# Mutating a minibinder against a TonB-dependent receptor plug domain protein

The target is a TonB-dependent receptor plug domain-containing protein from a Gemmatimonadota bacterium.

Target sequence: MTALVVTSACSHGSKPEGPPKADYSTLTAAELSQRQFYSAFEAVQTLRPNWLSQRGSGDPVQVYVDDNHVGGVEVLKSIRISSVGQMRHIDGIQAPARYGAGHEGGVILVSTRAVRH

Starting binder: QLSDDERHAYLIASYIKFVRKNDPKTGKWDGERAERYFNEMAEAFEKVKSREEIEAAYEEFVKAQ

Modelled complex:
């Protein structure tokens, strides 16, 4: 009876932390806390690069902060990640119905953190 | 004295105030013009060290436009 157990099963604990993968249109506070991002642009470029793509329509991607239109994606370079609570994306098919003409490239919605003033 | 993060938060709030004043209803605000205004306001806020200086910096920006 010399049976060597030559394999052992390593089990991986899985700990569900994030939301279902079906909602890729949201960058949560947990995802944004992945350290060392300086700007909202860096976070989007790293975690959701497709949000920055203006597909064939010719319209630029538009950015809103707390429901105020602030510009195109370059403004994200000037928004520090420390001011951001979460970000969302509305694609270019749905965005014009909500925001009107000129939003066929999509919309990035930035929600700021509550900052004492 | 304001921290860098506090100054940045005031910059964002002041920029939104400016945008609302210049587009109170349904005006159009293109990305290149928005970026230019934001960067110019950021320059005006660069040396702000206190809350009292925020209003002065904002008014200097508006006057320069």
């Amino acid at each position: 009876m010399t049976a060597l157990v030559v394999t052992s099963a390593c089990s991986h604990g899985s700990k569900p932390e994030g939301p279902p993968k079906a909602d890729y249109s949201t960058l949560t506070a947990a995802e944004l806390s992945q350290r060392q991002f300086y700007s909202a642009f860096e976070a989007v470029q790293t975690l959701r690069p497709n949000w920055l793509s203006q597909r064939g329509s010719g319209d630029p991607v538009q950015v809103y902060v707390d429901d105020n239109h602030v510009g195109g994606v370059e403004v994200l370079k000037s928004i520090r990640i420390s001011s951001v609570g979460q970000m969302r994306h509305i694609d270019g098919i749905q965005a014009p119905a909500r925001y009107g003409a000129g939003h066929e490239g999509g919309v990035i919605l930035v929600s700021t953190r509550a900052v004492r003033h | 004295q304001l921290s860098d993060d506090e100054r940045h938060a005031y910059l964002i709030a002041s920029y939104i105030k400016f945008v609302r004043k210049n587009d109170p209803k349904t005006g159009k605000w293109d990305g290149e013009r928005a970026e230019r205004y934001f960067n110019e306001m950021a320059e005006a806020f660069e040396k702000v060290k206190s809350r009292e200086e925020i209003e002065a910096a904002y008014e200097e920006f508006v006057k320069a436009q």

All structures here, and all judgments of whether binding rises, falls or holds, are computed rather than measured.

## Round 1: E35Q and R51E

Binder residue E35, in helix 2, grazes target E74 and V75, while R51, in helix 3, rests against target H117. With both mutations, the binder is predicted to hold the target about as tightly as the starting design, which remains the current lead. Neither new residue keeps a steady contact, suggesting that the old ones contribute little here.

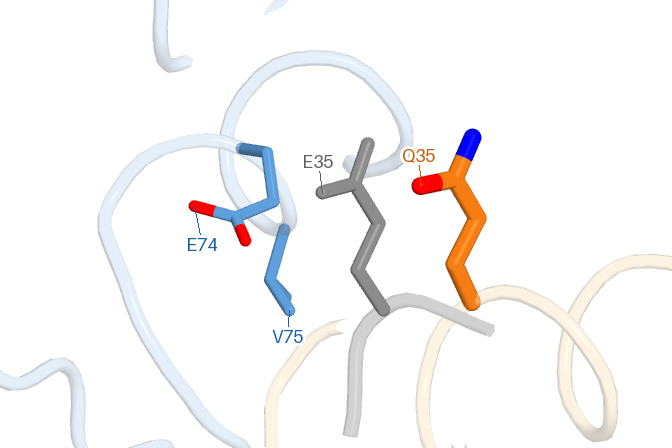
E35Q beside target E74 and V75, with the old side chain gray, the new one orange and target residues blue. Each close-up shows one of several predicted models, with close polar atoms joined by dashes; the discussion ignores those that don't recur across predictions.

## Round 2: D4E

D4, in the binder's first helix, only brushes target R80. In the D4E variant, predicted recognition roughly equals that of the current lead, and D4 stays. The longer glutamate forms a salt bridge with R80, but exposed charge pairs compete with water, which may explain the lack of gain.

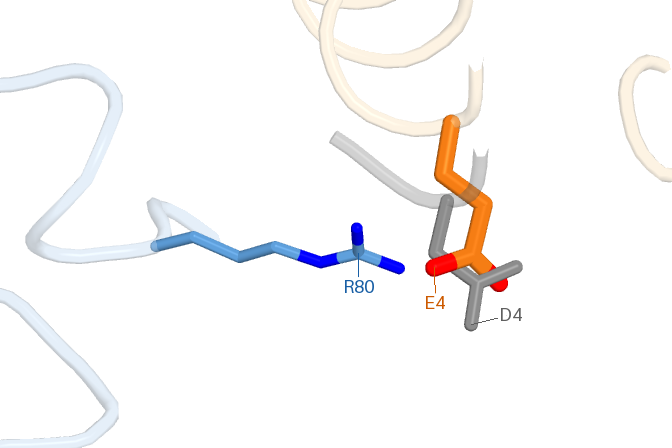
D4E with target R80.

## Round 3: D5G and K28E

Binder D5, in helix 1, forms a salt bridge with target R80 and hydrogen-bonds to and rests against target S82. Loop residue K28 has no lasting contact. On this prediction, the pair would weaken binding, so it is dropped. The variant cannot be placed reliably. Glycine removes D5's side chain and tends to destabilize helices, a likely cause, though K28E may contribute.

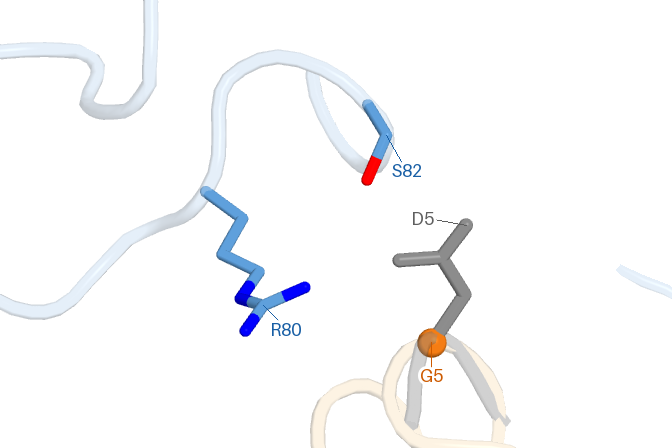
D5G overlaid on the earlier design's pose, with target R80 and S82.

## Round 4: H8N and Y15F

Both positions lie in helix 1. H8 hydrogen-bonds to the target backbone at S78 and R80 and leans on I79 and R80, while Y15 lies against target V70. The variant's predicted grip tightens greatly, and it becomes the current lead.

N8 keeps both backbone bonds and the R80 contact, and binder I12 now meets target I79. F15 still covers V70. Plausibly, the smaller asparagine lets the helix settle closer and phenylalanine suits a nonpolar patch better, but their contributions cannot be separated.

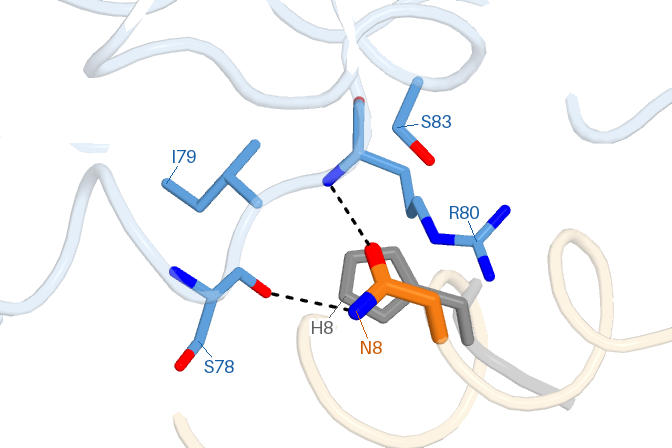
H8N with target S78, I79, R80 and S83.

## Round 5: N8W

Binder N8 bonds to the target backbone at S78 and R80. With tryptophan there, the binder is predicted to bind far more loosely, so N8 stays. No convincing bound arrangement emerges. The large ring probably neither fits nor reproduces the two hydrogen bonds.

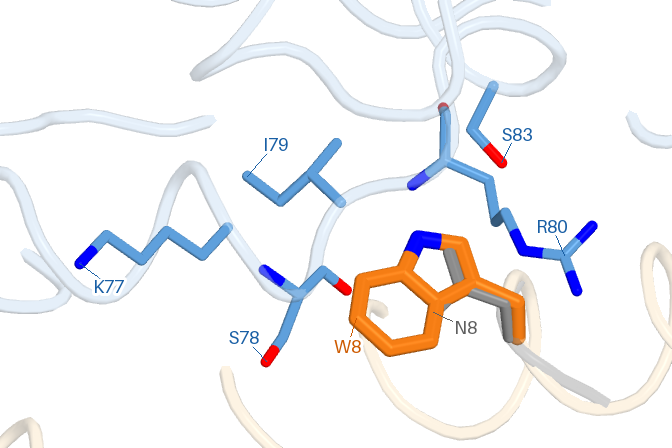
N8W overlaid on the earlier design's pose, with target K77 through R80 and S83.

## Round 6: D4E and R20Y

In helix 1, D4 lightly touches target R80, and R20 skims target D66 and N68. Predicted recognition is far poorer than in the current lead, and both mutations are discarded. The complex is too uncertain to read contacts from. Since D4E was neutral in the starting design, suspicion falls on R20Y, which puts an uncharged ring beside a polar, acidic patch.

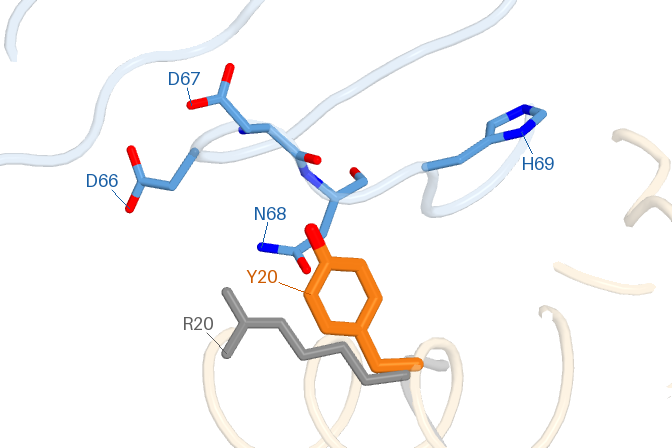
R20Y overlaid on the earlier design's pose, with target D66 through H69.

## Round 7: N39V

Binder N39, in helix 2, makes only glancing contact with target S78. On this prediction, N39V would strengthen binding, and it joins the current lead. V39 has no consistent target contact, so the contacts do not explain the gain.

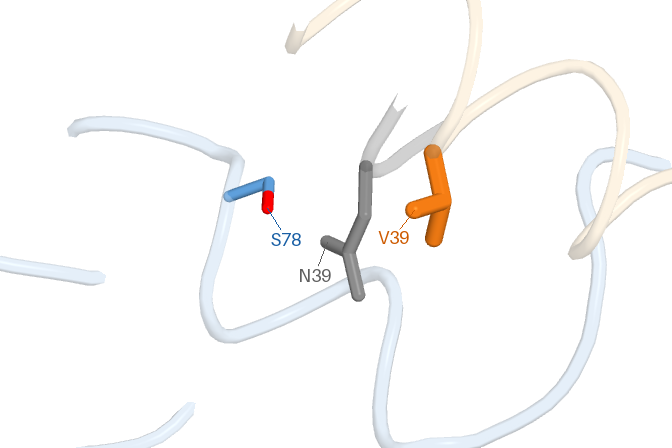
N39V near target S78.

## Round 8: I16L and G31S

I16, in helix 1, sits against target V65 and N68. G31, in helix 2, just reaches target Q62, H69, G71 and G72. The modelled grip loosens, and the current lead stands. L16 keeps its neighbors and adds target D66, while S31 presses on target G71. A side chain at 31 may crowd a close approach that glycine allows, though this round cannot assign the loss.

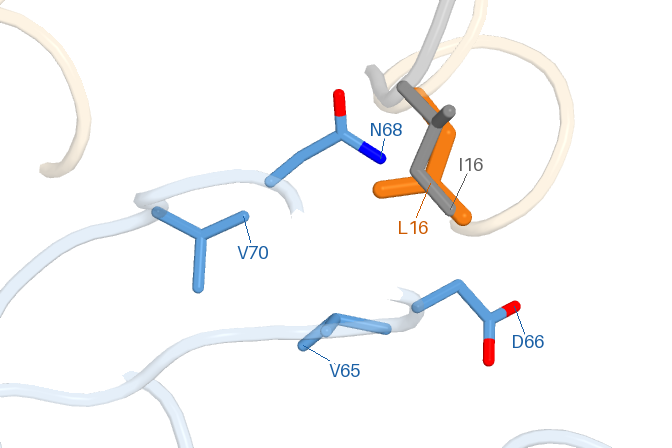
I16L with target V65, D66, N68 and V70.

## Round 9: N8Q and A34N

Binder N8 makes its two backbone bonds, and A34, in helix 2, nestles against target V70. The double mutant is predicted to bind far more loosely and is set aside.

Q8 keeps the bond to target S78 but loses the one to R80, and N34 bonds to V70's backbone. Binder D5 loses its R80 salt bridge and its packing with S82, binder I12 leaves I79, and binder E35 ends up near the like-charged target E74. Either longer side chain could be shifting the binder out of register.

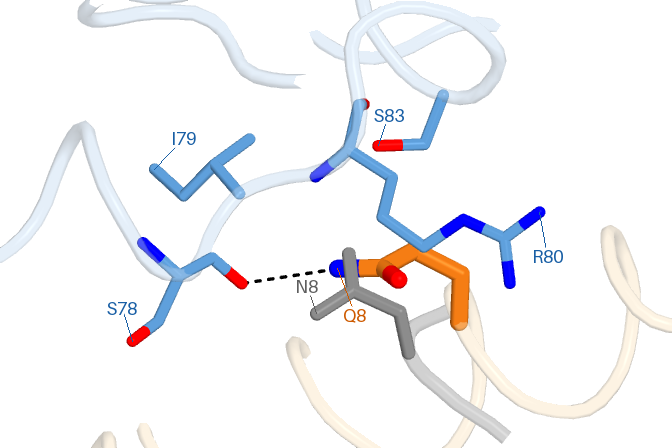
N8Q with target S78, I79, R80 and S83.

## Round 10: F15P and F38A

Binder F15 covers target V70, and F38, in helix 2, lies against target V75 and S78. Predicted recognition falls far below that of the current lead, so both phenylalanines stay. The variant has no dependable placement. Removing two rings probably strips away nonpolar packing, and proline may also disrupt helix 1.

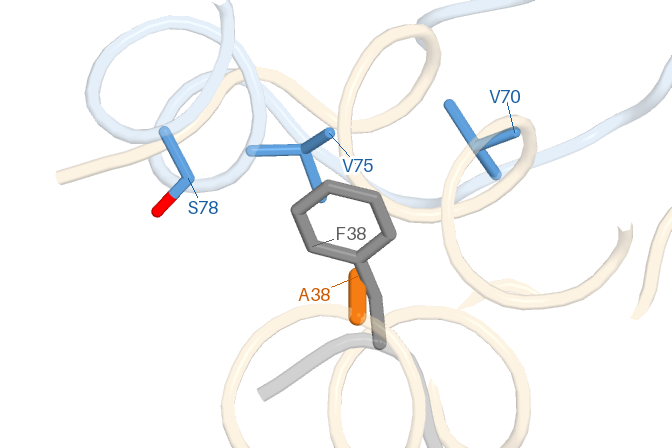
F38A overlaid on the earlier design's pose, with target V70, V75 and S78.

## Round 11: R51E

In the current lead, binder R51 hydrogen-bonds to target H117. On this prediction, R51E would make little difference to binding, and it is not adopted. E51 loses the contact, supporting the hint from round 1 that this link to the target's final residue is dispensable.

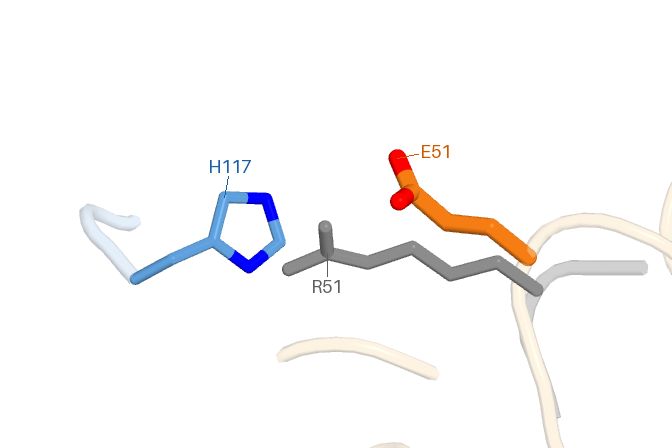
R51E near target H117.

## Round 12: L11F and Y37L

Neither L11 in helix 1 nor Y37 in helix 2 touches the target consistently. The variant's predicted grip tightens, making it the current lead. F11 grazes target S78 and L37 stays clear, but binder F38 gains contacts with target V70 and I79. The benefit may be indirect, with repacking between the helices seating F38 better. Neither mutation can be credited alone.

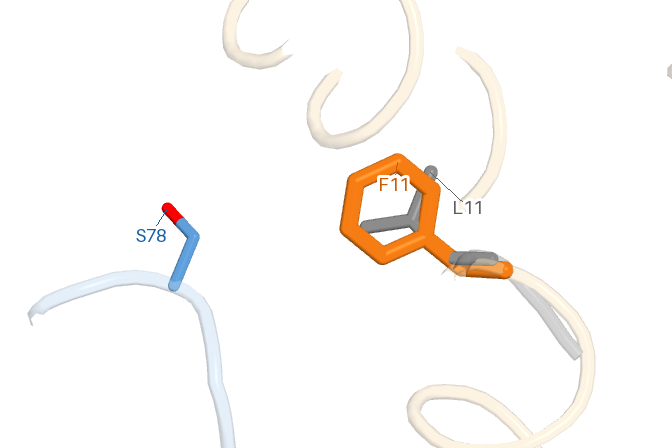
L11F with target S78.

## Round 13: D30S and A34S

The binder's loop residue D30 brushes target H69, and A34 rests on target V70. This version is predicted to bind more loosely and is not kept. S30 loses its contact, while S34 stays against V70 and bonds to the backbone of H69 and V70. As in round 9, a polar residue at 34 adds hydrogen bonding in a weaker variant. Burying it may cost more than it returns, but both tests include a second mutation.

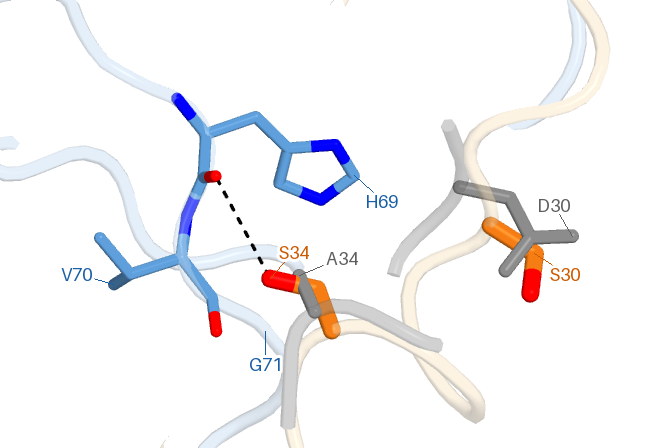
A34S and D30S with target H69, V70 and G71.

## Round 14: W29P

W29, in the binder's loop, lies against target H69 and hydrogen-bonds to its backbone. In the W29P variant, predicted recognition is poorer than in the current lead, so tryptophan stays. P29 scarcely reaches H69, and binder R20 loses its bond to target N68. Other contacts shift, including a new backbone bond between binder E35 and target V70, but apparently cannot make up for the lost ring.

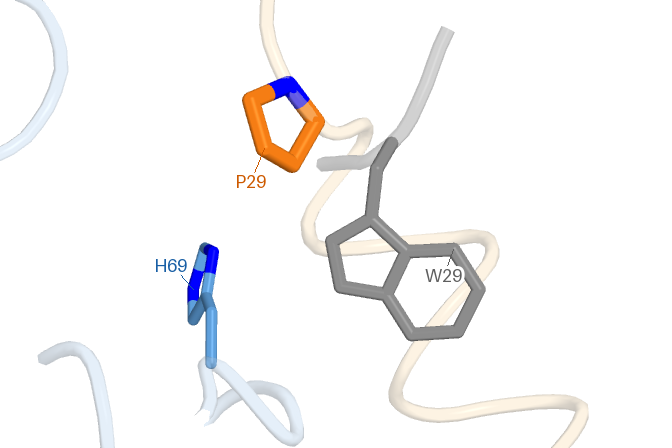
W29P with target H69.

## Round 15: I16L

Binder I16 now only skims target V65, D66 and N68. On this prediction, I16L would leave binding about the same, and the current lead is unchanged. L16 sits more firmly against V65 and N68, and binder E35 gains a backbone bond to target V70. However, the binder's R20 bond and W29 packing are lost, perhaps canceling the gains. This points toward G31S as the problem in round 8, although the lead has since changed.

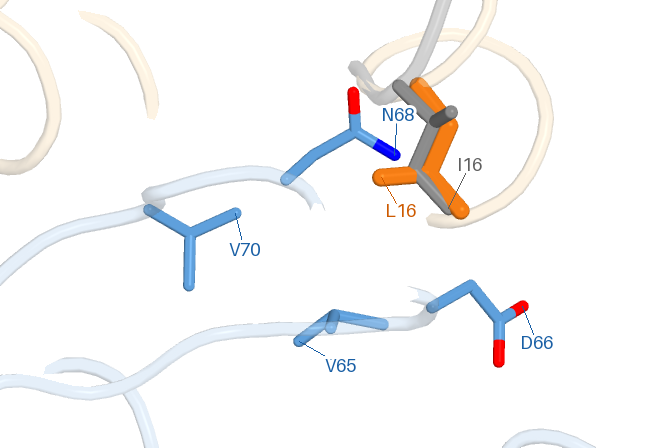
I16L with target V65, D66, N68 and V70.

## Round 16: V19I and E35L

V19, in helix 1, rests against target N68. Binder E35 now hydrogen-bonds to the backbone of target G72 and contacts E74 and V75. The predicted grip loosens sharply, and neither mutation is kept. No trustworthy complex results. Leucine cannot make that side-chain bond, whereas the glutamine tolerated in round 1 is at least polar. Isoleucine might also crowd N68.

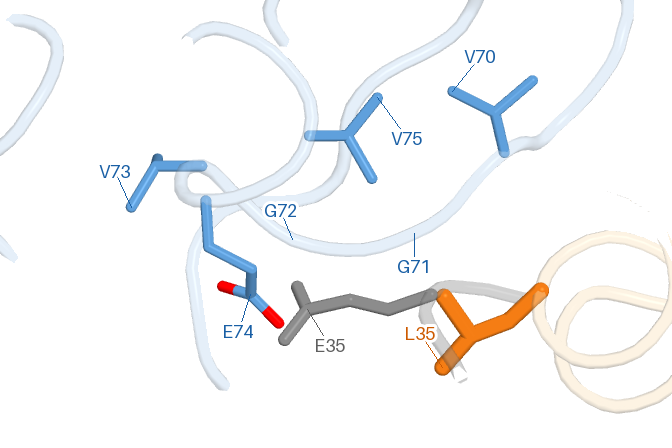
E35L overlaid on the earlier design's pose, with target V70 through V75.

## The resulting design

The best design comes from round 12 and carries H8N, L11F, Y15F, Y37L and N39V. It is predicted to bind far better than the start, with a confidently modelled interface.

Final binder: QLSDDERNAYFIASFIKFVRKNDPKTGKWDGERAERLFVEMAEAFEKVKSREEIEAAYEEFVKAQ

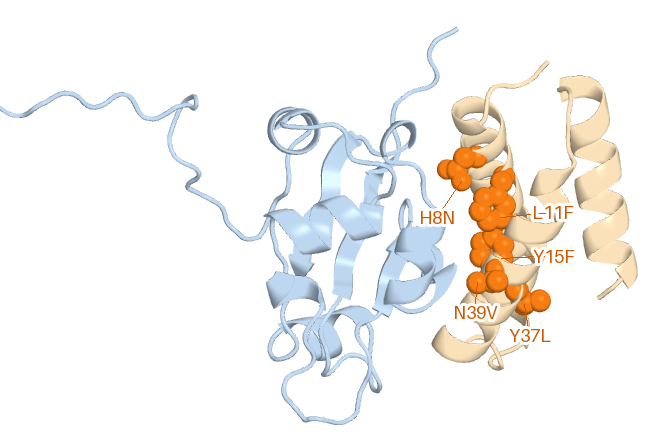
The final complex, with the target pale blue, the binder pale orange and side chains that differ from the start as orange spheres.

## What this target wants

The predictions favor a nonpolar center, with binder I12, F15, A34 and F38 covering target V70, V75 and I79. F11, L37 and V39 accompany gains despite little direct contact.

Around that center, they favor precise polar contacts: a compact asparagine at binder position 8 for the target's S78 and R80 backbone, and aspartate at 5 for R80 and S82. Tryptophan at 29 suits target H69. Binder V19 and R20 meet target N68, and a polar residue at 35 faces target G72, E74 and V75.

They disfavor tryptophan at 8 and proline at 29. With less certainty, because the mutations come in pairs, they discourage glycine at 5, glutamine at 8, tyrosine at 20, serine at 31, polar residues at 34, leucine at 35 and removing the rings at 15 and 38. Binder positions 4, 16 and 51 tolerate the changes tried, and an extra salt bridge or hydrogen bond does not by itself promise tighter predicted binding.